The surface that this nanobody covers on its target, an archaeal polymerase nucleotidyl transferase domain-containing protein, is made up of helices, a strand and nearby loops. Nobody has measured binding here: every structure and outcome comes from computational prediction.

Target: MDKTANKIDKKTYQLIKKHLKFLKKFKPQKIILFGSRARGEHLEGSDVDLIIISENFQGVEFRERISRAYGLWDKKQNLDIICYTPEEIKKRINQLGIVQQAVKEGIEIKY

Starting nanobody: EVQLVESGGGLVQAGGSLRLSCAASGFIFSSYYFTWYRQAPGKEREWVAAIYEDGRTRYADSVKGRFTISRDNSKNTVYLQMNSLKPEDTAVYYCNVLGFRSEYSPKAYWGQGTQVTVSS

The predicted pose of the binder on its target:
Amino acid sequence: MDKTANKIDKKTYQLIKKHLKFLKKFKPQKIILFGSRARGEHLEGSDVDLIIISENFQGVEFRERISRAYGLWDKKQNLDIICYTPEEIKKRINQLGIVQQAVKEGIEIKY
Amino acid sequence: EVQLVESGGGLVQAGGSLRLSCAASGFIFSSYYFTWYRQAPGKEREWVAAIYEDGRTRYADSVKGRFTISRDNSKNTVYLQMNSLKPEDTAVYYCNVLGFRSEYSPKAYWGQGTQVTVSS
Repeated sequence: MDKTANKIDKKTYQLIKKHLKFLKKFKPQKIILFGSRARGEHLEGSDVDLIIISENFQGVEFRERISRAYGLWDKKQNLDIICYTPEEIKKRINQLGIVQQAVKEGIEIKY
Repeated sequence: EVQLVESGGGLVQAGGSLRLSCAASGFIFSSYYFTWYRQAPGKEREWVAAIYEDGRTRYADSVKGRFTISRDNSKNTVYLQMNSLKPEDTAVYYCNVLGFRSEYSPKAYWGQGTQVTVSS
């Protein structure tokens, strides 16, 4: 049973379920849902905000990571997706910004 | 509105070559990233090749050395030169462009696809 699904709004999980399966190809150490959908403040049309953490992004240009992880997203909601290596996340977690806020408020997704 | 039109597909014998084109229109170019994907019947769509605005390129392992992606920014057109074609290259090939309005906010546009069939 996927324990992570119990913390995420069920409609949000159904929205992203197929994409989470696709993201397995990056062998991520973590996938974090953040933003309004993680806070439970979202509307049906709200963005999906994800951070993907994978060692396999090492040496890959930042926008190329996003392009590959975006993949075949075909939902009407916008997908905002941020891709870091574990090392990059460690450097950013102690700085004020989107990473620190996302780690603080986010929901780690088991896929 | 952004529109992508693929062309250049067709039937070719194994070992042959095809050149696909993707003509883009209806947008202001900034920081755009062009990608070719392909989808064989009954399979998931797979990433094939990509080209940055500055001309740098990346390829899936299955096509390295055989396929070359290029772009002509004056014509807003991206090409995929496919050499040494194999039956397993048979698929509908899709052009995709990913625009970035901010560092984290991509917007994707897809073409309708062009069929490539490689006979043995």

Residues are numbered sequentially along each chain, not by an antibody scheme. Each step edits the best nanobody so far, called the parent, and is compared with it. The starting design has no reliable pose, so its residues have no contacts to describe.

## Step 1: positions 33 and 104

Problem: Judge Tyr33→Gln in CDR1 with Tyr104→Ser in CDR3: does predicted binding drop?

Solution: Yes, it drops, and the pose stays uncertain. Two aromatic rings give way to smaller polar groups, but their effects cannot be separated.

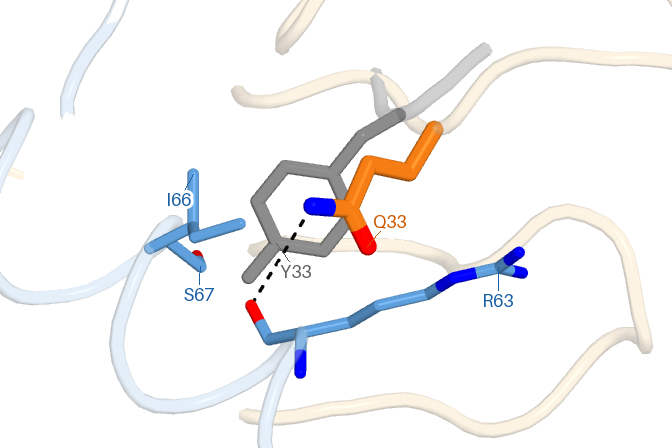
Tyr33→Gln near target Arg63, Ile66 and Ser67, with the old binder overlaid on the new pose (old side chain gray, new orange, target blue). Dashes in these pictures mark polar contacts in a single prediction; the description keeps to bonds found in a majority of the models.

## Step 2: positions 100 and 108

Problem: Do Phe100→Val and Ala108→Arg, both in CDR3, do anything to binding?

Solution: Yes, they are predicted to weaken it. The pair trades away a ring and adds a bulky charge, with no dependable pose to show which matters.

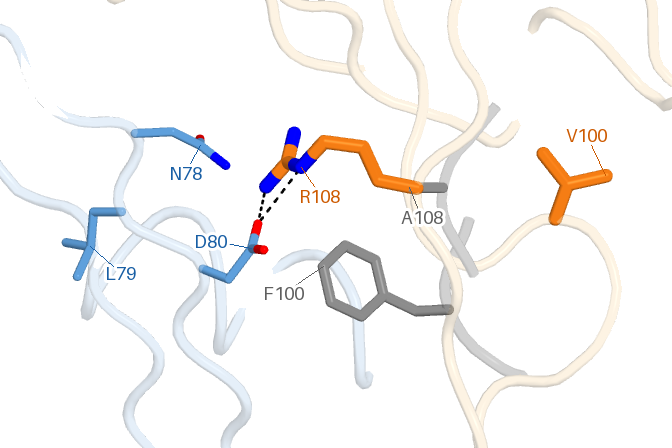
Phe100→Val and Ala108→Arg with target Asn78, Leu79 and Asp80, the old binder overlaid on the new pose.

## Step 3: positions 35 and 108

Problem: Is Thr35→Ser in CDR1, together with Ala108→Tyr, likely to gain or lose affinity?

Solution: It is predicted to lose affinity. The nanobody still has no settled placement, so contacts offer no explanation.

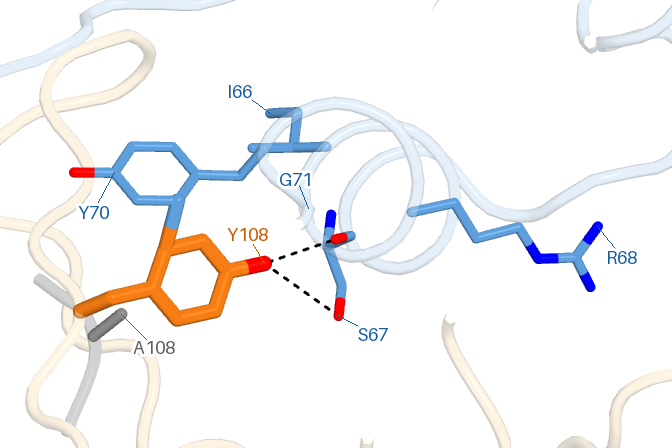
Ala108→Tyr near target Ile66, Ser67, Tyr70 and Gly71.

## Step 4: position 56

Problem: Would a variant with Arg56→Lys in CDR2 outcompete the parent?

Solution: Plausibly not; the two look evenly matched in the prediction, and the parent stays. Lysine keeps the positive charge and makes no lasting contact with the target.

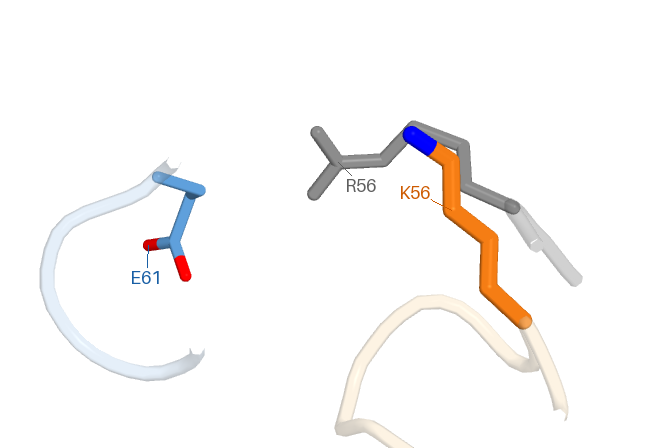
Arg56→Lys near target Glu61.

## Step 5: positions 56 and 104

Problem: What happens to binding if we go with Arg56→Leu and Tyr104→Glu?

Solution: Predicted binding gets weaker, with the pose unresolved. Both edits make the nanobody more negative, but neither can be singled out.

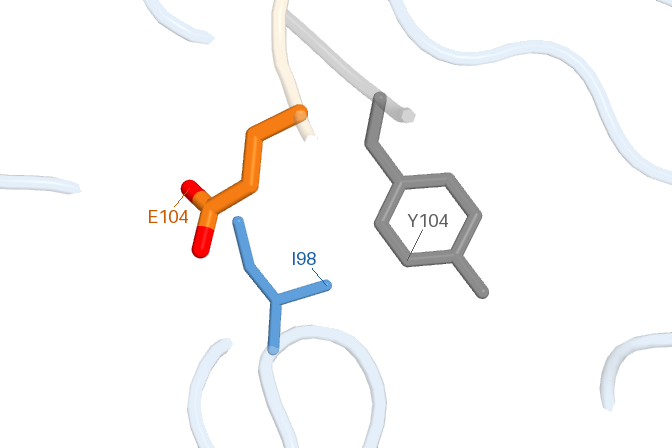
Tyr104→Glu near target Ile98, with the old binder overlaid on the new pose.

## Step 6: position 100

Problem: Would swapping the parent for the Phe100→Gln variant improve our hit?

Solution: No, it is a predicted setback. No trustworthy pose emerges, but this lone edit hints that the hydrophobic ring is useful.

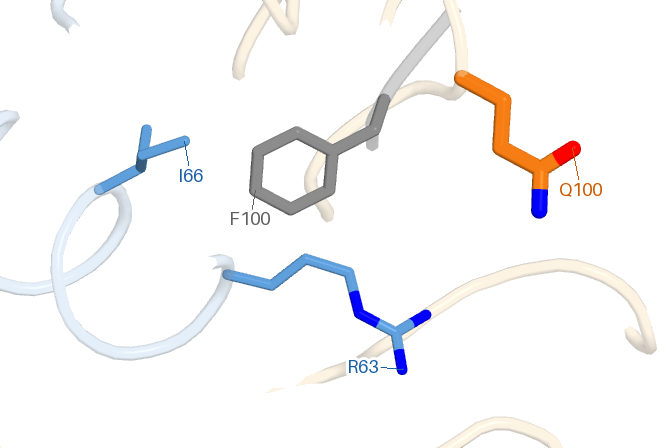
Phe100→Gln near target Arg63 and Ile66.

## Step 7: position 100

Problem: Judge the Phe100→Glu variant: does predicted binding drop?

Solution: Yes, it drops, again without a clear pose. An amide and an acid both fall short of phenylalanine, suggesting that this position prefers a nonpolar side chain.

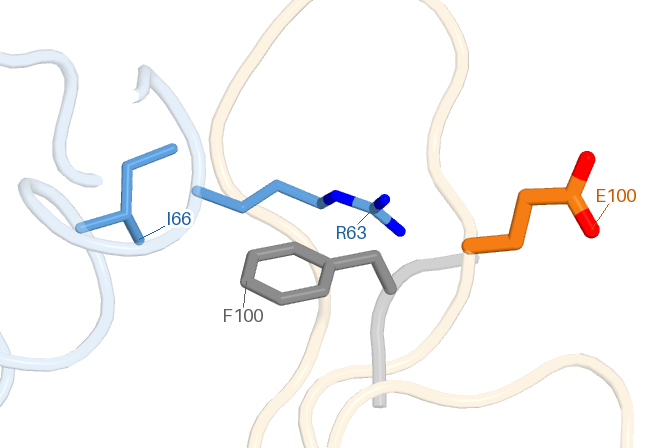
Phe100→Glu near target Arg63 and Ile66.

## Step 8: position 106

Problem: Does Pro106→Phe in CDR3 do anything to binding at all?

Solution: Yes, it greatly strengthens predicted binding, and this variant becomes the parent. A defined pose appears, with Phe106 resting against target Ile66, Tyr70 and Ile81. The ring probably anchors the loop by burying this hydrophobic patch, and removing proline may also free the backbone to fit.

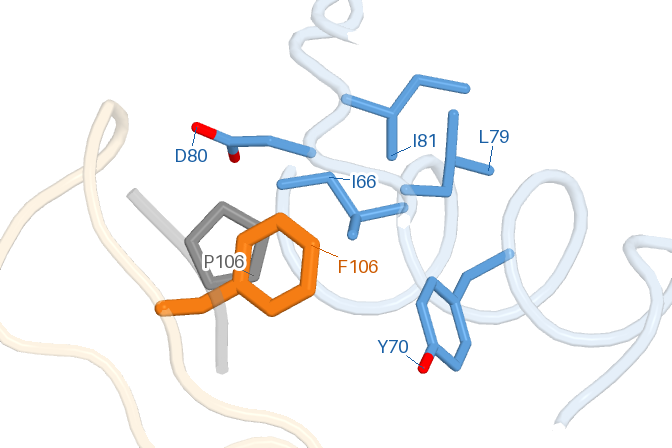
Pro106→Phe with target Ile66, Tyr70, Leu79, Asp80 and Ile81, the old binder overlaid on the new pose.

## Step 9: position 33

Problem: The parent's Tyr33 lies against target Arg63, Glu64 and Ser67. Is Tyr33→Arg likely to gain or lose affinity?

Solution: It is predicted to lose a great deal, and the pose becomes uncertain. Target Glu64 might look like a partner, but a long positive side chain may be unwelcome so close to target Arg63.

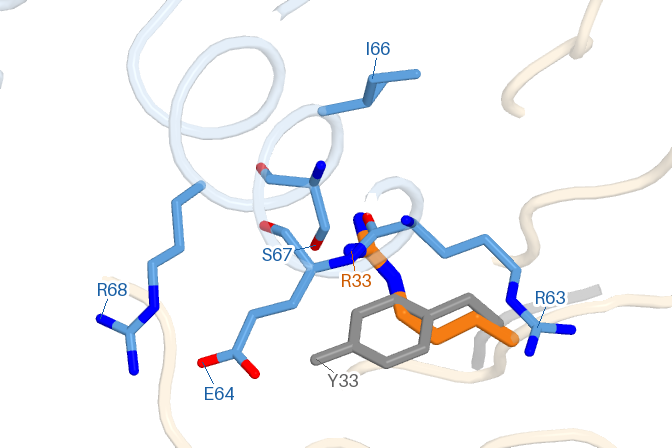
Tyr33→Arg near target Arg63, Glu64 and Ser67, with the variant overlaid on the parent's pose.

## Step 10: position 106

Problem: The parent's Phe106 covers target Ile66, Tyr70 and Ile81. Would the Phe106→Leu variant outcompete it?

Solution: No, it is predicted to lose by a wide margin, and its placement is no longer reliable. Leucine is hydrophobic too, so the ring's size and flat shape probably matter.

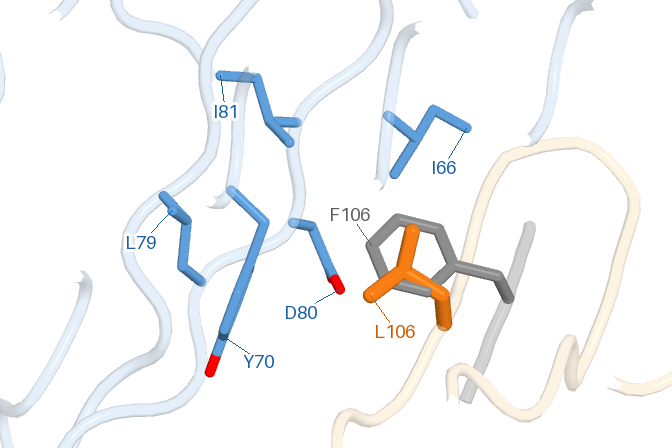
Phe106→Leu near target Ile66, Tyr70 and Ile81.

## Step 11: positions 31 and 33

Problem: In CDR1, Ser31 hydrogen-bonds to target Arg63, while Tyr33 contacts target Arg63, Glu64 and Ser67. What happens if we go with Ser31→Asp and Tyr33→Val?

Solution: Predicted binding improves, and both edits join Phe106 in the new parent. Asp31 lies against target Arg63 and forms a salt bridge with it, while Val33 only grazes target Ser67.

Nearby, the binder's Thr35 and Tyr37 give up their hydrogen bonds to target Ser67, and Tyr37 bonds to the backbone of target Gly71. The binder's Tyr52 gains contact with target Glu64, and its Leu98 with target Tyr70. The charge pair may help, as may the room left by valine, but neither edit is tested alone.

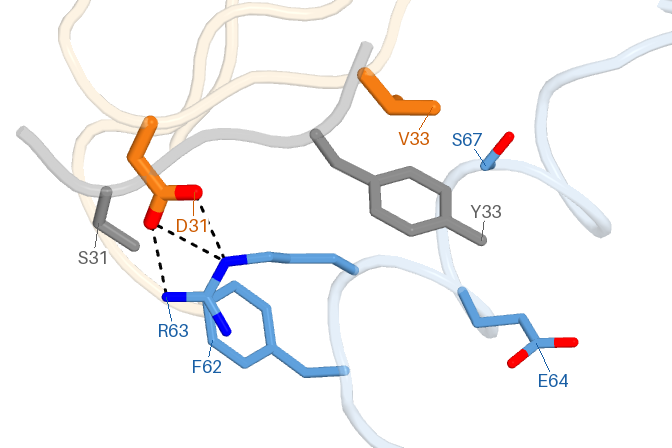
Ser31→Asp and Tyr33→Val near target Phe62, Arg63, Glu64 and Ser67.

## Step 12: position 106

Problem: In this parent, Phe106 touches target Ile66, Tyr70, Asp80 and Ile81. Would Phe106→Leu now improve our hit?

Solution: No, it is a large predicted setback. Leucine reaches only target Ile66 and Tyr70, and the nanobody shifts. Its Tyr32 picks up target Arg63 and Glu64, but its Asp31 salt bridge and Tyr37 backbone bond break. Leucine seems too small to span the gap from the target's helix to its strand.

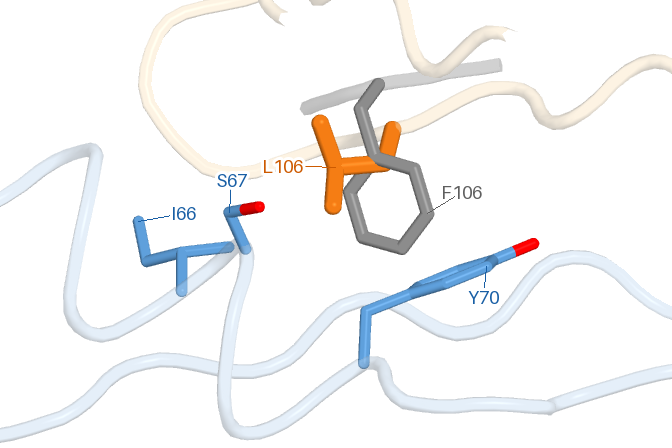
Phe106→Leu near target Ile66, Ser67 and Tyr70, with the old binder overlaid on the new pose.

## Step 13: position 56

Problem: The parent's Arg56 lies against target Glu61 and forms a salt bridge with it. Judge Arg56→Gln: does predicted binding drop?

Solution: Yes, it drops. Glutamine finds no steady partner, and although the binder's Trp47 gains target Arg68, its Glu103 loses packing with target Tyr84 and its Trp110 loses a hydrogen bond to target Tyr70. The missing charge pair is a likely cause. Lysine's neutral result in step 4 kept the charge, though in a parent with no defined pose.

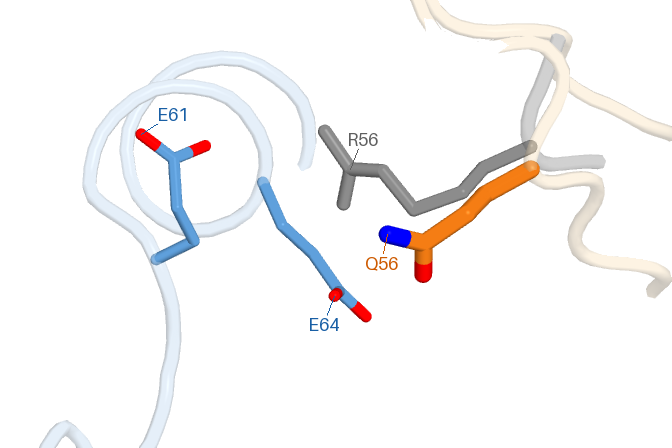
Arg56→Gln near target Glu61 and Glu64.

## Step 14: positions 58 and 101

Problem: Arg58 in CDR2 forms a salt bridge with target Glu64, while Arg101 in CDR3 has no regular contact. Do Arg58→Ser and Arg101→Glu do anything to binding?

Solution: Yes, they are predicted to weaken it. Ser58 keeps only a hydrogen bond to target Glu64, and Glu101 finds no partner. A few contacts appear elsewhere, but the same Glu103 and Trp110 interactions vanish as in step 13. The lost salt bridge is a plausible cause, though the charge reversal may contribute.

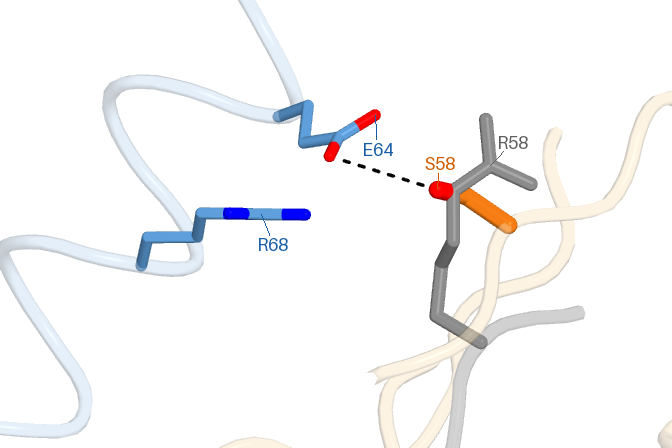
Arg58→Ser near target Glu64 and Arg68.

## Step 15: positions 31 and 106

Problem: The parent's Asp31 pairs with target Arg63, and its Phe106 spans target Ile66, Tyr70, Asp80 and Ile81. Is Asp31→Ile with Phe106→Ala likely to gain or lose affinity?

Solution: A large loss is predicted. Ile31 makes no stable contact, Ala106 merely brushes target Ile66, and the pose moves. Given the leucine results, losing the ring could be enough, but the salt bridge goes at the same time.

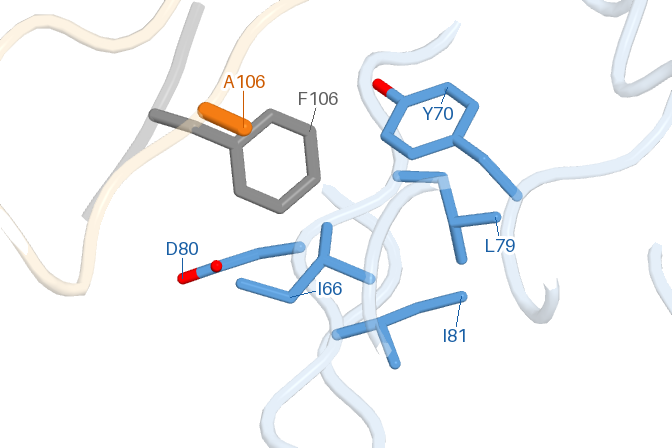
Phe106→Ala near target Ile66, Tyr70, Asp80 and Ile81.

## Step 16: positions 98 and 100

Problem: In CDR3, Leu98 sits against target Ile66, Ser67 and Tyr70, and Phe100 against target Phe62, Arg63 and Ile66. Would Leu98→Thr with Phe100→Val outcompete the parent?

Solution: No, it is predicted to lose heavily, and no credible pose remains. Shrinking both side chains probably uncovers the hydrophobic face around target Ile66, though each edit's share is unknown.

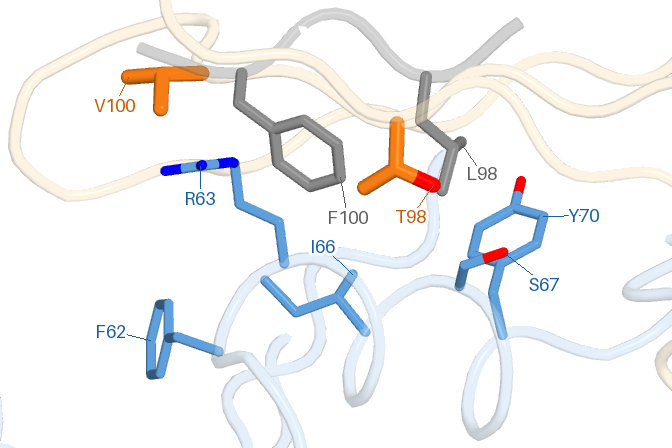
Leu98→Thr and Phe100→Val near target Phe62, Arg63, Ile66, Ser67 and Tyr70.

## Step 17: position 58

Problem: The parent's Arg58 is salt-bridged to target Glu64. What happens to binding if we go with Arg58→Lys?

Solution: Predicted binding gets weaker. Lysine keeps the charge but hardly reaches target Glu64. Arginine's extra length and forked tip probably let it hold the carboxylate in a way that neither lysine nor serine matches.

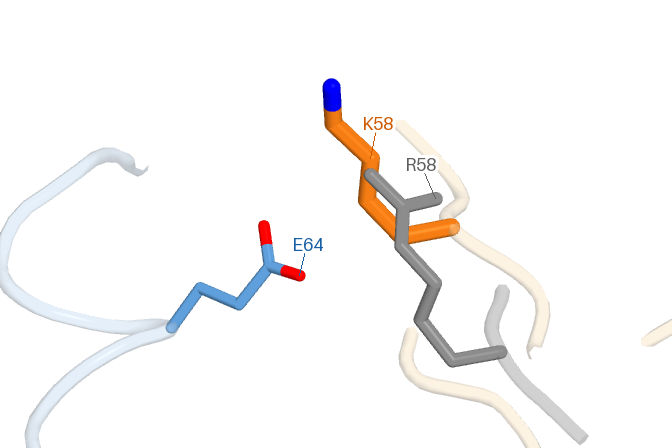
Arg58→Lys near target Glu64.

## Step 18: positions 31 and 108

Problem: The parent's Asp31 pairs with target Arg63, and its Ala108 touches target Tyr70. Would Asp31→Arg with Ala108→Asn improve our hit?

Solution: No, it is a large predicted setback. Arg31 gains a salt bridge to target Glu61, but both it and the binder's Arg56 now sit close to target Arg63. Asn108 adds a hydrogen bond to target Tyr70, while the binder's Trp110 loses its own and Phe106 leaves target Ile81. Charge repulsion and disturbed packing could both contribute.

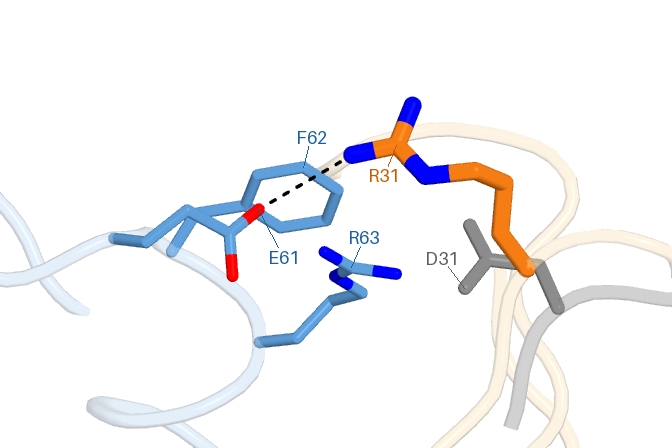
Asp31→Arg near target Glu61, Phe62 and Arg63.

## Step 19: position 106

Problem: The parent's Phe106 nestles among target Ile66, Tyr70, Asp80 and Ile81. Judge Phe106→Tyr: does predicted binding drop?

Solution: Yes, it drops sharply. Tyrosine keeps all those contacts and adds hydrogen bonds to the backbone of target Leu79 and Ile81, while the binder's Glu103 loses its packing with target Tyr84. These contacts do not explain so large a fall. Burying the hydroxyl may cost more than its bonds repay.

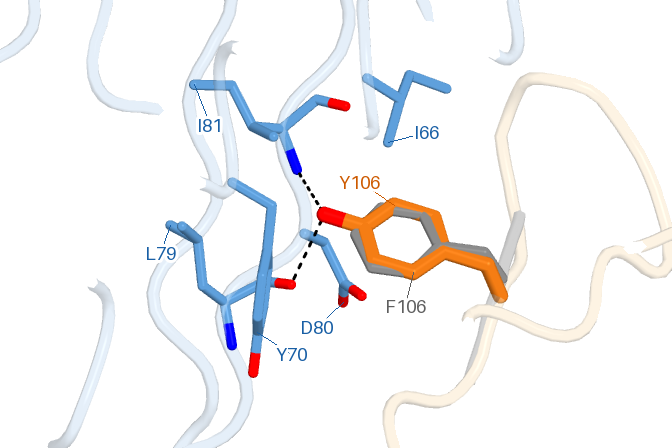
Phe106→Tyr near target Ile66, Tyr70, Leu79, Asp80 and Ile81.

## What this target wants

The best design is the one from step 11, carrying Ser31→Asp, Tyr33→Val and Pro106→Phe. It is predicted to bind far better than the start, with moderate confidence in its interface.

Final nanobody: EVQLVESGGGLVQAGGSLRLSCAASGFIFSDYVFTWYRQAPGKEREWVAAIYEDGRTRYADSVKGRFTISRDNSKNTVYLQMNSLKPEDTAVYYCNVLGFRSEYSFKAYWGQGTQVTVSS

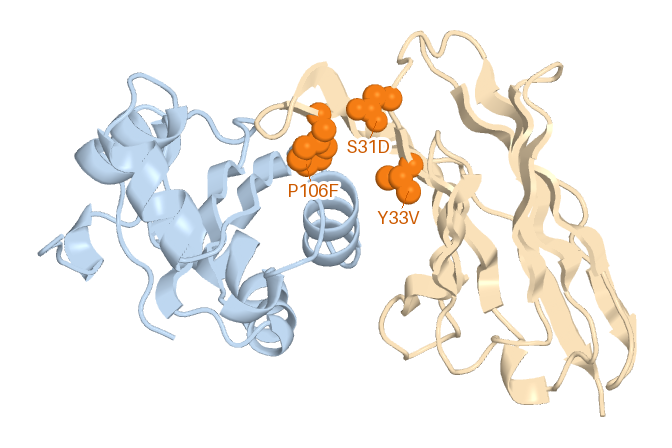
The final complex, with the target pale blue, the binder pale orange and side chains that differ from the start as orange spheres.

Above all, the predictions favor phenylalanine at binder position 106, against target Ile66, Tyr70 and Ile81. Proline, leucine and tyrosine all fare much worse. Beside it, they favor keeping the bulky hydrophobic Leu98 and Phe100 over the target's helix.

Around that core, they favor matched charges: binder Arg56 with target Glu61, binder Arg58 with target Glu64, and binder Asp31 with target Arg63, this last supported only alongside the small Val33. The binder's Tyr37, Glu44, Tyr52, Glu103, Tyr104, Ala108 and Trp110 complete the modelled interface, though none is tested alone.

The predictions argue against shrinking the core side chains or making them polar, shortening Arg58, and placing positive charge near target Arg63. An extra hydrogen bond or salt bridge is not, by itself, a sign of a better design.